User: The target is a serine/threonine protein phosphatase from Negativicutes.

Target sequence: MSDRIEVCEMEYQRILAIGDMHGNFSRLLSLFHKIHFDQDKDLLILLGDYIDRGPENVRCLRWAIEMSEKPNVIALRGNHEDMMLAYYLLGGLEASVWLPNGGMKTQREIDAWMAKDPDALKKALTFIKERPLYHRVFAEGKEYIFCHAGLKPGIPLEQQKAEDLLWIREAFYNGYTGSAEVIVGHTPTEYVELNRNYPMRLDNHITLLDTGSFLPNGKISCIDVLSGIIYQSD

Starting minibinder sequence: MIEELKEFKDYIVNNSKNHKERMKGVMEFLKLAKKYKPKMTEEEKKELRDVKEELFEAYMKKTHEDMLANR

Predicted complex (target, then binder):
């Protein structure tokens, strides 16, 4: 229930999506200052992957928690949040590959946070568990779908499995033939076009918004899907 | 114990044929490290943290390189 929001007939000034952060809080702040978010008029979708790899993973996570409590903000679950959830709830390394995929740094930061707040892990896991896996909006005669990774082609949105919504790559962007605009993170743009750190609009209505936030020359990116305007971290 | 883990790290980084085999090696490394850790000195535990970080950084780097090569 909490991972699906019924479409509202509200008209937004902007419909903004922010891609993968991976613990780069200074990049996130530089981006967010440029956006000038208006919580009364804008819709903001965070595409997930707040944590892992970067230097300030808990700070990015806590920022996402705080933002998710504001009106017109939808924070999605990324595959890195899902790996963390599985690690703690389902049996550690037997259930999840989180630690080798950047989770070791995040785990240390969680431990430090718990030293100050014994409920820190519970707060983090509760937030992640409650994150929707996609969000759908109709605006200006178009359907927009936001999810972390993408959609398995040929499967209706409501029947998509969590694994695909969180992990799909090439099968999605090579096989999608739907008419909805789909905005995703997860696959860095440089995996599709060498050295690219700028969002990509594919010819089949897919926007790739993961601009390599964990890489030395990477960016965190935001797009307003209504205007096509792109904002990027410093 | 720590020297065995260092050699295992080097083997994984240098000899894995693909991403799937590399991840399997990483998981076996972690199982072995968990078995050894209660028997380690504090100095060896500090060293283990460094070895894990090196392994994970190399794993992520090689995974990134594989993704670029298969583009």
């Amino acid at each position: 229930m909490s991972d699906r929001i019924e479409v509202c007939e509200m008209e937004y000034q902007r419909i903004l999506a922010i891609g993968d952060m991976h613990g780069n809080f200074s990049r996130l702040l530089s981006l967010f200052h440029k956006i000038h978010f208006d919580q009364d008029k804008d819709l903001l979708i965070l595409l997930g992957d707040y944590i892992d790899r970067g230097p300030e993973n808990v700070r990015c996570l806590r920022w996402a928690i705080e933002m998710s409590e504001k009106p017109n903000v939808i924070a999605l679950r990324g595959n890195h949040e899902d790996m963390m959830l599985a690690y703690y709830l389902l049996g550690g390394l037997e259930a999840s590959v989180w630690l080798p995929n950047g989770g070791m740094k995040t785990q240390r930061e969680i431990d430090a946070w718990m030293a100050k707040d014994p409920d820190a892990l519970k707060k983090a896991l509760t937030f992640i568990k409650e994150r929707p896996l996609y969000h759908r909006v109709f605006a200006e005669g178009k359907e927009y779908i936001f999810c972390h990774a993408g959609l398995k082609p040929g499967i209706p949105l409501e029947q998509q499995k969590a694994e695909d919504l969180l992990w799909i790559r090439e099968a999605f962007y090579n096989g999608y033939t739907g008419s909805a605009e789909v905005i995703v993170g997860h696959t860095p743009t440089e995996y599709v076009e060498l050295n690219r750190n700028y969002p990509m609009r594919l010819d089949n209505h897919i926007t790739l918004l993961d601009t390599g936030s964990f890489l030395p020359n990477g960016k965190i990116s935001c797009i307003d899907v209504l205007s096509g305007i792109i904002y990027q971290s410093d | 114990m720590i020297e065995e883990l260092k050699e295992f790290k080097d083997y994984i980084v240098n000899n894995s044929k693909n991403h799937k085999e590399r991840m399997k090696g990483v998981m076996e490394f972690l199982k072995l490290a968990k078995k050894y850790k209660p028997k380690m000195t504090e100095e060896e535990k500090k060293e283990l943290r460094d070895v894990k970080e090196e392994l994970f950084e190399a794993y992520m780097k090689k995974t990134h390189e594989d993704m670029l090569a298969n583009r």

Expert: All structures and binding outcomes here are computed predictions, not measurements.

User: Explain how methionine in place of the binder's Lys52 changes binding.

Expert: It boosts predicted binding, and this candidate becomes the reference, the design that later substitutions build on and are compared with. Position 52, in helix 3, rests against the target's Met104 before and after. An uncharged side chain probably suits that nonpolar neighbour better.

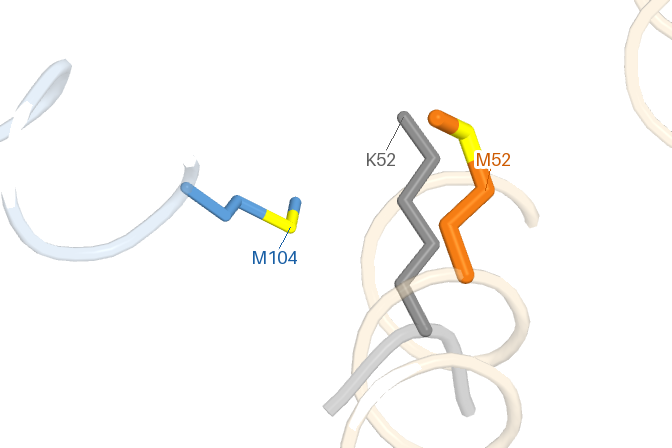
Methionine in place of Lys52 beside the target's Met104, with the old side chain gray, the new one orange and the target blue. Only one of the repeated predictions is pictured each time, with dashes for its possible hydrogen bonds; the text follows the consensus of the predictions, so the two can differ.

User: Gain, loss or no change from leucine in place of Met23 and valines in place of Met27 and Met67?

Expert: A large predicted loss, with no reliable binding pose. In helix 2, Met23 lies against the target's Val97 and Met27 grazes its Leu93 and Val97, while Met67 in helix 3 meets its Arg169 and Tyr191. Shorter, branched side chains may not reach, though no single substitution can be blamed.

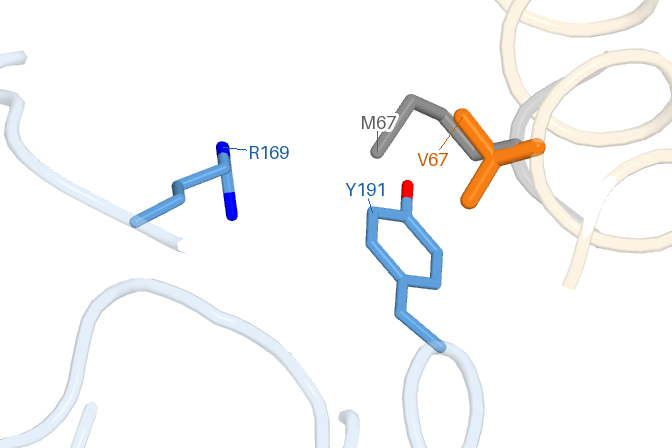
Valine in place of Met67, with the target's Arg169 and Tyr191.

User: Do glutamate in place of Arg49, methionine in place of Glu53 and glutamate in place of Tyr59 disrupt the binder's association with the target?

Expert: Yes, predicted association is badly disrupted. Positions 49 and 53 in helix 3 now nestle against the target's Met104, and binder Met23 reaches target Pro100. However, Glu53's salt bridge to target Arg108 disappears, as does Tyr59's contact with that proline. These losses plausibly outweigh the new packing.

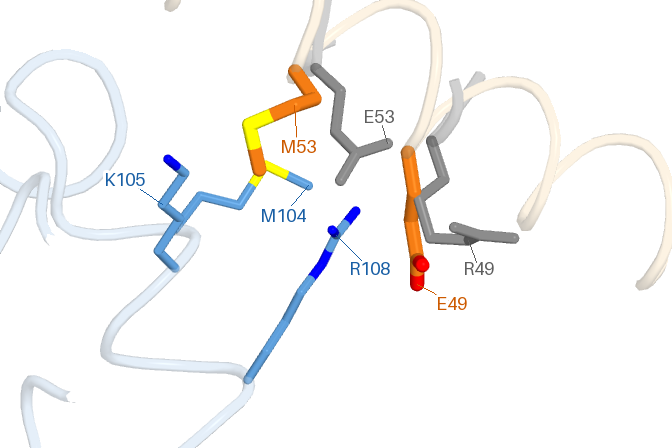
Methionine in place of Glu53 and glutamate in place of Arg49, with the target's Met104, Lys105 and Arg108.

User: Would leucine in place of Phe8 be a gain or a loss for binding?

Expert: Neither one, as modelled, so the reference keeps Phe8. This helix 1 position makes no lasting target contact with either side chain.

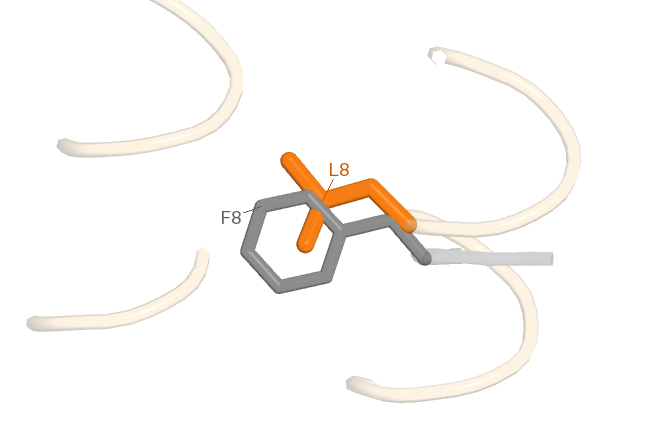
Leucine in place of Phe8, with no target residue near enough to draw.

User: How do glycine in place of Met27, isoleucine in place of Leu30 and leucine in place of Phe56 change binding?

Expert: They sharply erode predicted binding, and the binder's placement becomes uncertain. In the reference, Phe56 in helix 3 covers the target's Leu99, Pro100 and Met104, while Leu30 in helix 2 meets its Leu93. Losing the ring may leave a gap, and glycine may loosen helix 2, but these effects cannot be separated.

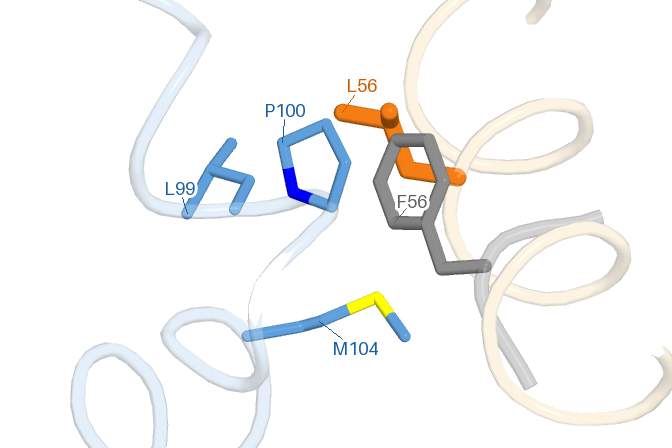
Leucine in place of Phe56, with the target's Leu99, Pro100 and Met104.

User: Gain, loss or no change from phenylalanine in place of Leu30?

Expert: A large computed loss. Both side chains lean on the target's Leu93, so the contacts do not explain it. The ring may be too bulky here.

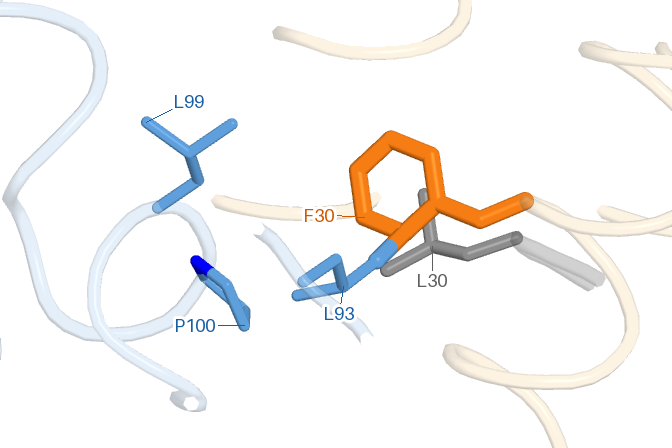
Phenylalanine in place of Leu30, with the target's Leu93, Leu99 and Pro100.

User: Do phenylalanine in place of Glu53, tyrosine in place of Phe56 and isoleucine in place of Leu68 disrupt association?

Expert: Yes, severely in the prediction, which yields no trustworthy complex. The candidate removes the charge paired with target Arg108, adds a hydroxyl to a ring on a nonpolar patch, and reshapes the helix 3 side chain lying against target Glu190 and Tyr191. Any of these could contribute.

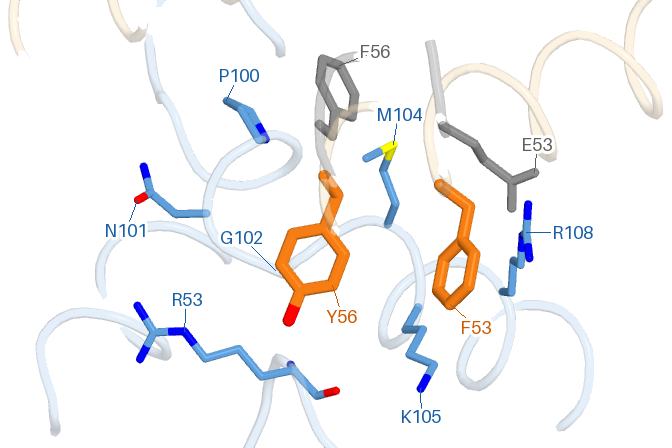
Tyrosine in place of Phe56 and phenylalanine in place of Glu53, with target residues including Pro100, Met104 and Arg108.

User: Would tryptophan in place of Leu68 be a gain or a loss?

Expert: A large predicted loss. Leucine fits against the target's Glu190 and Tyr191, whereas the tryptophan candidate cannot be placed with confidence. That suggests limited room for a double ring.

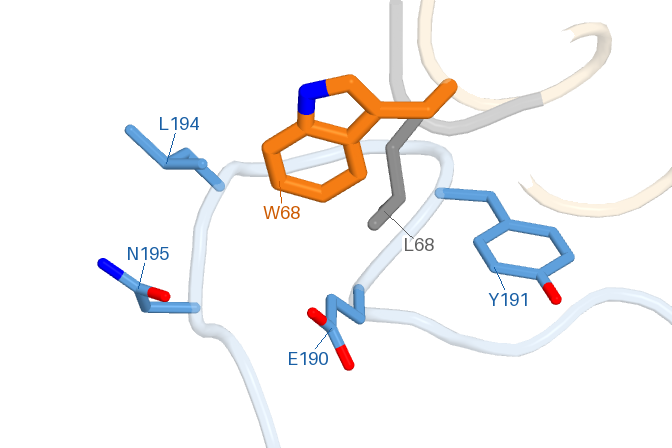
Tryptophan in place of Leu68, with the target's Glu190, Tyr191, Leu194 and Asn195.

User: Briefly, how does histidine in place of Arg49 change binding?

Expert: It leaves predicted binding about as is, and Arg49 stays. Arginine only brushes the target's Met104, while histidine settles against it and hydrogen bonds to target Arg108. Added contacts do not always make a better design.

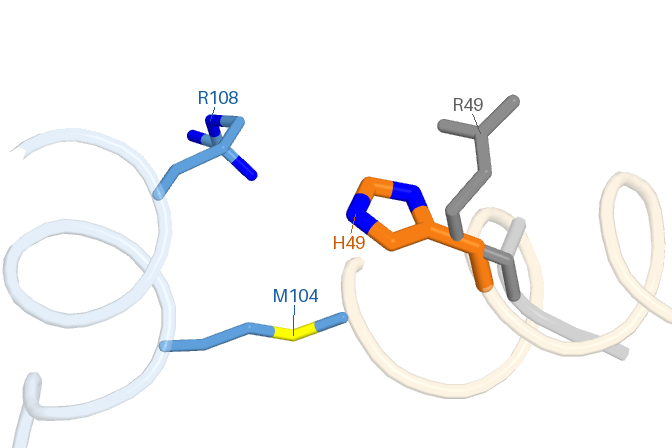
Histidine in place of Arg49, with the target's Met104 and Arg108.

User: Gain, loss or no change from glutamine in place of Arg49?

Expert: Essentially no change is predicted, so the reference stands. Glutamine skims the target's Met104 just as arginine does, suggesting that the positive charge here matters little.

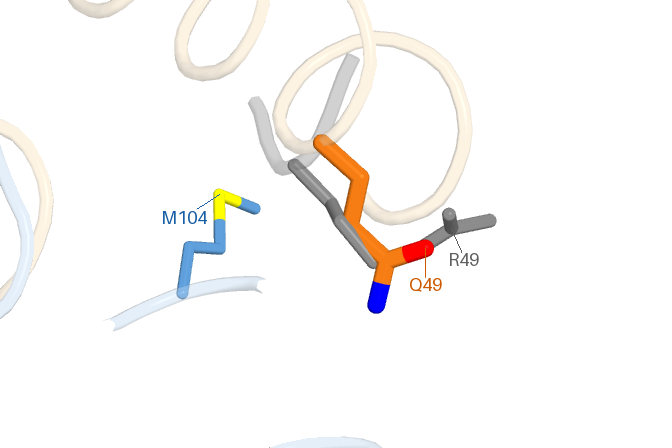
Glutamine in place of Arg49, with the target's Met104.

User: Do asparagine in place of Lys34, leucine in place of Glu53 and histidine in place of Leu68 disrupt association?

Expert: Yes, modelled association suffers greatly, and no dependable pose emerges. Lys34, in helix 2, hardly reaches the target's Glu94. Likelier causes are removing Glu53's salt bridge to target Arg108 or replacing the leucine against its Glu190 and Tyr191 with a polar ring.

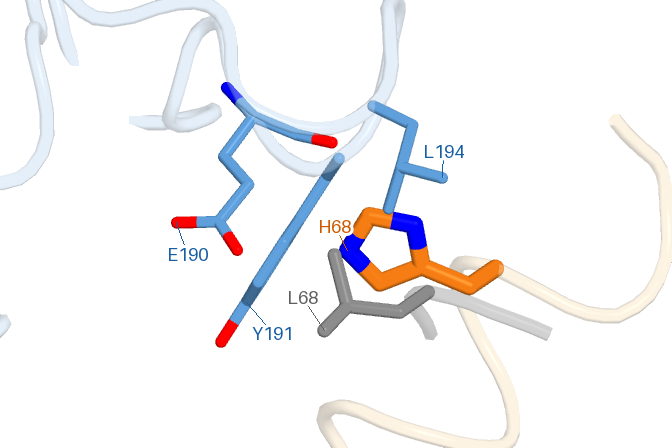
Histidine in place of Leu68, with the target's Glu190, Tyr191 and Leu194.

User: Would lysine in place of Arg71 be a gain or a loss?

Expert: Neither one, by prediction, and Arg71 is kept. At the binder's tail, arginine lies along the target's Tyr191 and Leu194, while lysine only grazes its Tyr191 and Val192. Close packing here seems dispensable.

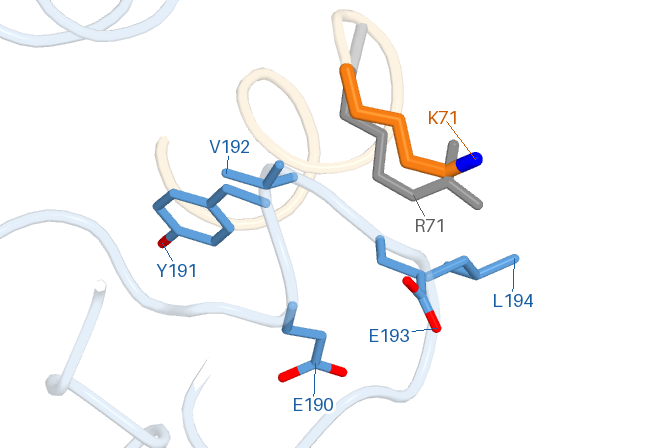
Lysine in place of Arg71, with the target's Glu190 through Leu194.

User: How does glutamine in place of Phe56 change binding?

Expert: It greatly erodes expected binding. Glutamine keeps contact with the target's Met104 but loses its Leu99 and Pro100, and binder Met60 comes away from target Asn101 and Gly102. New contacts from helix 2, including a salt bridge from binder Lys31 to target Glu94, do not compensate. The patch appears to need a broad nonpolar face.

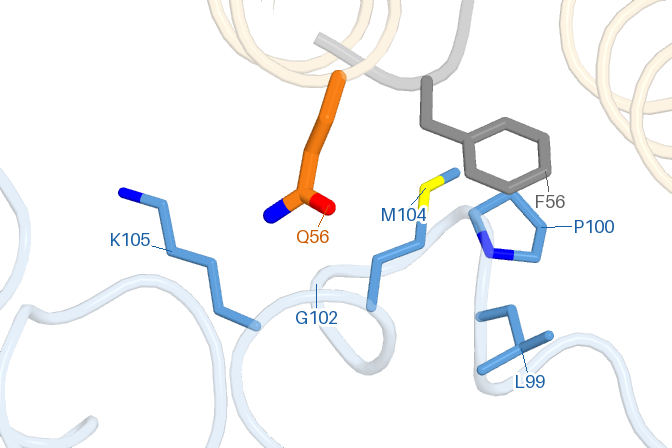
Glutamine in place of Phe56, with target residues including Leu99, Pro100 and Met104.

User: Gain, loss or no change from tyrosine in place of Val26?

Expert: A large predicted loss, with no convincing bound arrangement. Val26, in helix 2, sits against the target's Pro100, where a much larger side chain probably crowds the interface.

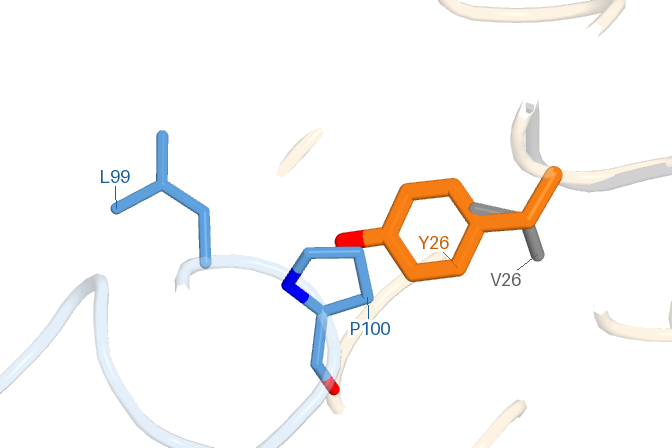
Tyrosine in place of Val26, overlaid on the reference pose, with the target's Leu99 and Pro100.

User: Do tyrosine in place of Met23, glutamine in place of Lys34 and phenylalanine in place of Leu68 disrupt association?

Expert: Yes, computed association is strongly disrupted. Tyrosine still meets the target's Val97, and phenylalanine its Glu190 and Tyr191. Position 34 loses its faint touch on target Glu94, and binder His64 parts from target Leu215. The larger rings may shift the binder, but the cause is not isolated.

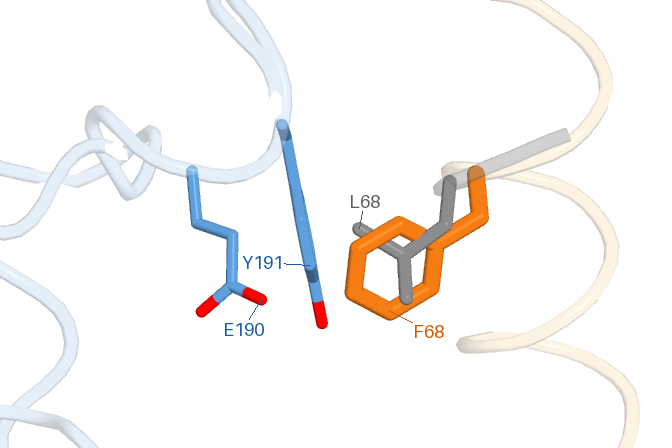
Phenylalanine in place of Leu68, with the target's Glu190 and Tyr191.

User: Would asparagine in place of Lys34, tyrosine in place of Phe56 and histidine in place of Met60 be a gain or a loss?

Expert: A large loss in the prediction, which leaves the pose unresolved. In the reference, Met60 in helix 3 lies over the target's Asn101 and Gly102, next to the patch under binder Phe56. A rigid histidine or an added hydroxyl may fit this loop poorly, though neither is tested alone.

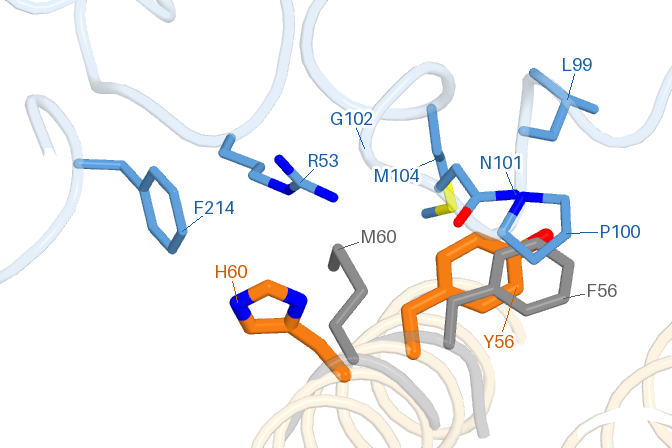
Tyrosine in place of Phe56 and histidine in place of Met60, with target residues including Leu99 through Gly102 and Met104.

User: How do lysine in place of Glu7, glutamate in place of Lys34 and glutamine in place of Met60 change binding?

Expert: They boost predicted binding, and all three enter the reference. Gln60 trades packing against the target's Asn101 and Gly102 for a hydrogen bond to its Pro100 backbone. Binder Met27 settles onto target Val97, and binder Lys31 takes over from Leu30 against target Leu93. Neither Lys7, in helix 1, nor Glu34 holds a target contact. The hydrogen bond is a plausible contributor, since an amide can donate to a backbone carbonyl, but the credit belongs to the set.

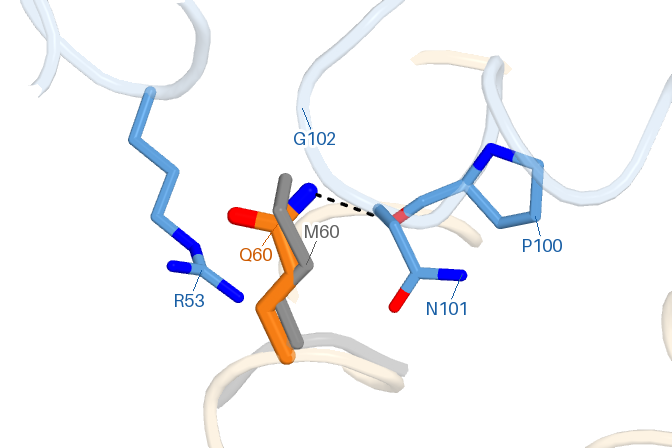
Glutamine in place of Met60, with the target's Arg53, Pro100, Asn101 and Gly102.

User: Gain, loss or no change from aspartate in place of Glu53, tyrosine in place of Gln60 and glutamine in place of Arg71?

Expert: A large predicted loss. Aspartate keeps the salt bridge to target Arg108, tyrosine hydrogen bonds to the target backbone at Pro100 and Gly102, and glutamine does so at Tyr191. Helix 2 also gains contacts. Yet binder Phe56 loses target Leu99, and the tail lets go of target Val192 through Leu194. Disturbed packing around Phe56 may matter, but the contacts give no clear answer.

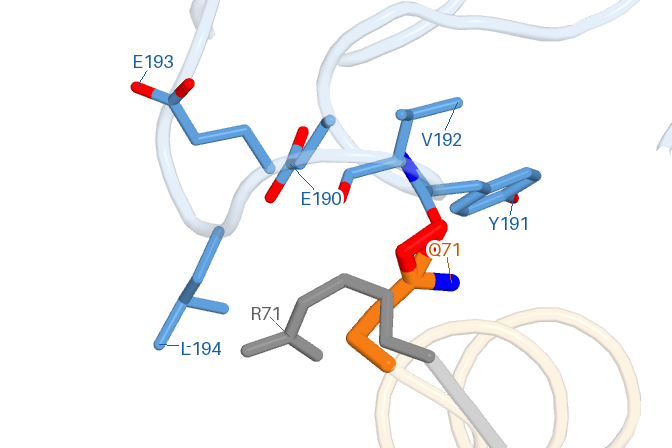
Glutamine in place of Arg71, with the target's Glu190 through Leu194.

User: Which design is best overall?

Expert: The one with lysine in place of Glu7, glutamate in place of Lys34, methionine in place of Lys52 and glutamine in place of Met60. It is predicted to bind far better than the start, with a confidently modelled interface.

Final sequence: MIEELKKFKDYIVNNSKNHKERMKGVMEFLKLAEKYKPKMTEEEKKELRDVMEELFEAYQKKTHEDMLANR

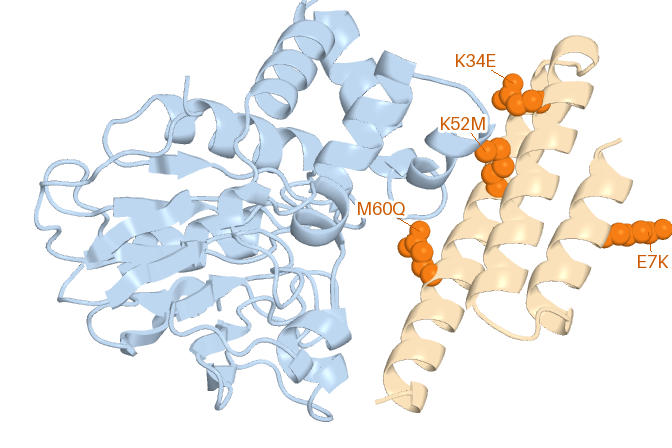
The final complex, with the target pale blue, the binder pale orange and the side chains that differ from the start as orange spheres.

User: What does this target want from a binder?

Expert: The predictions favor closely fitted nonpolar packing around the target's Leu99, Pro100 and Met104. The binder supplies it through phenylalanine at 56, compact valine at 26, methionine at 52 and the ring of Tyr59. Beside these, they favor designs with glutamine at 60 bonding to the target backbone and glutamate at 53 pairing with target Arg108, though neither position is changed alone.

Binder Met23 and Met27 lay flexible side chains along the target helix bearing Leu93 and Val97. At the other end, binder His64, Met67 and Leu68 gather around target Tyr191, with the histidine adding a hydrogen bond.

The predictions disfavor bulky aromatics at binder positions 26, 30 and 68, and polar glutamine at 56. Positions 8, 49 and 71 tolerate the single substitutions tried, without benefit. Preserving the existing fit appears to matter more than adding contacts.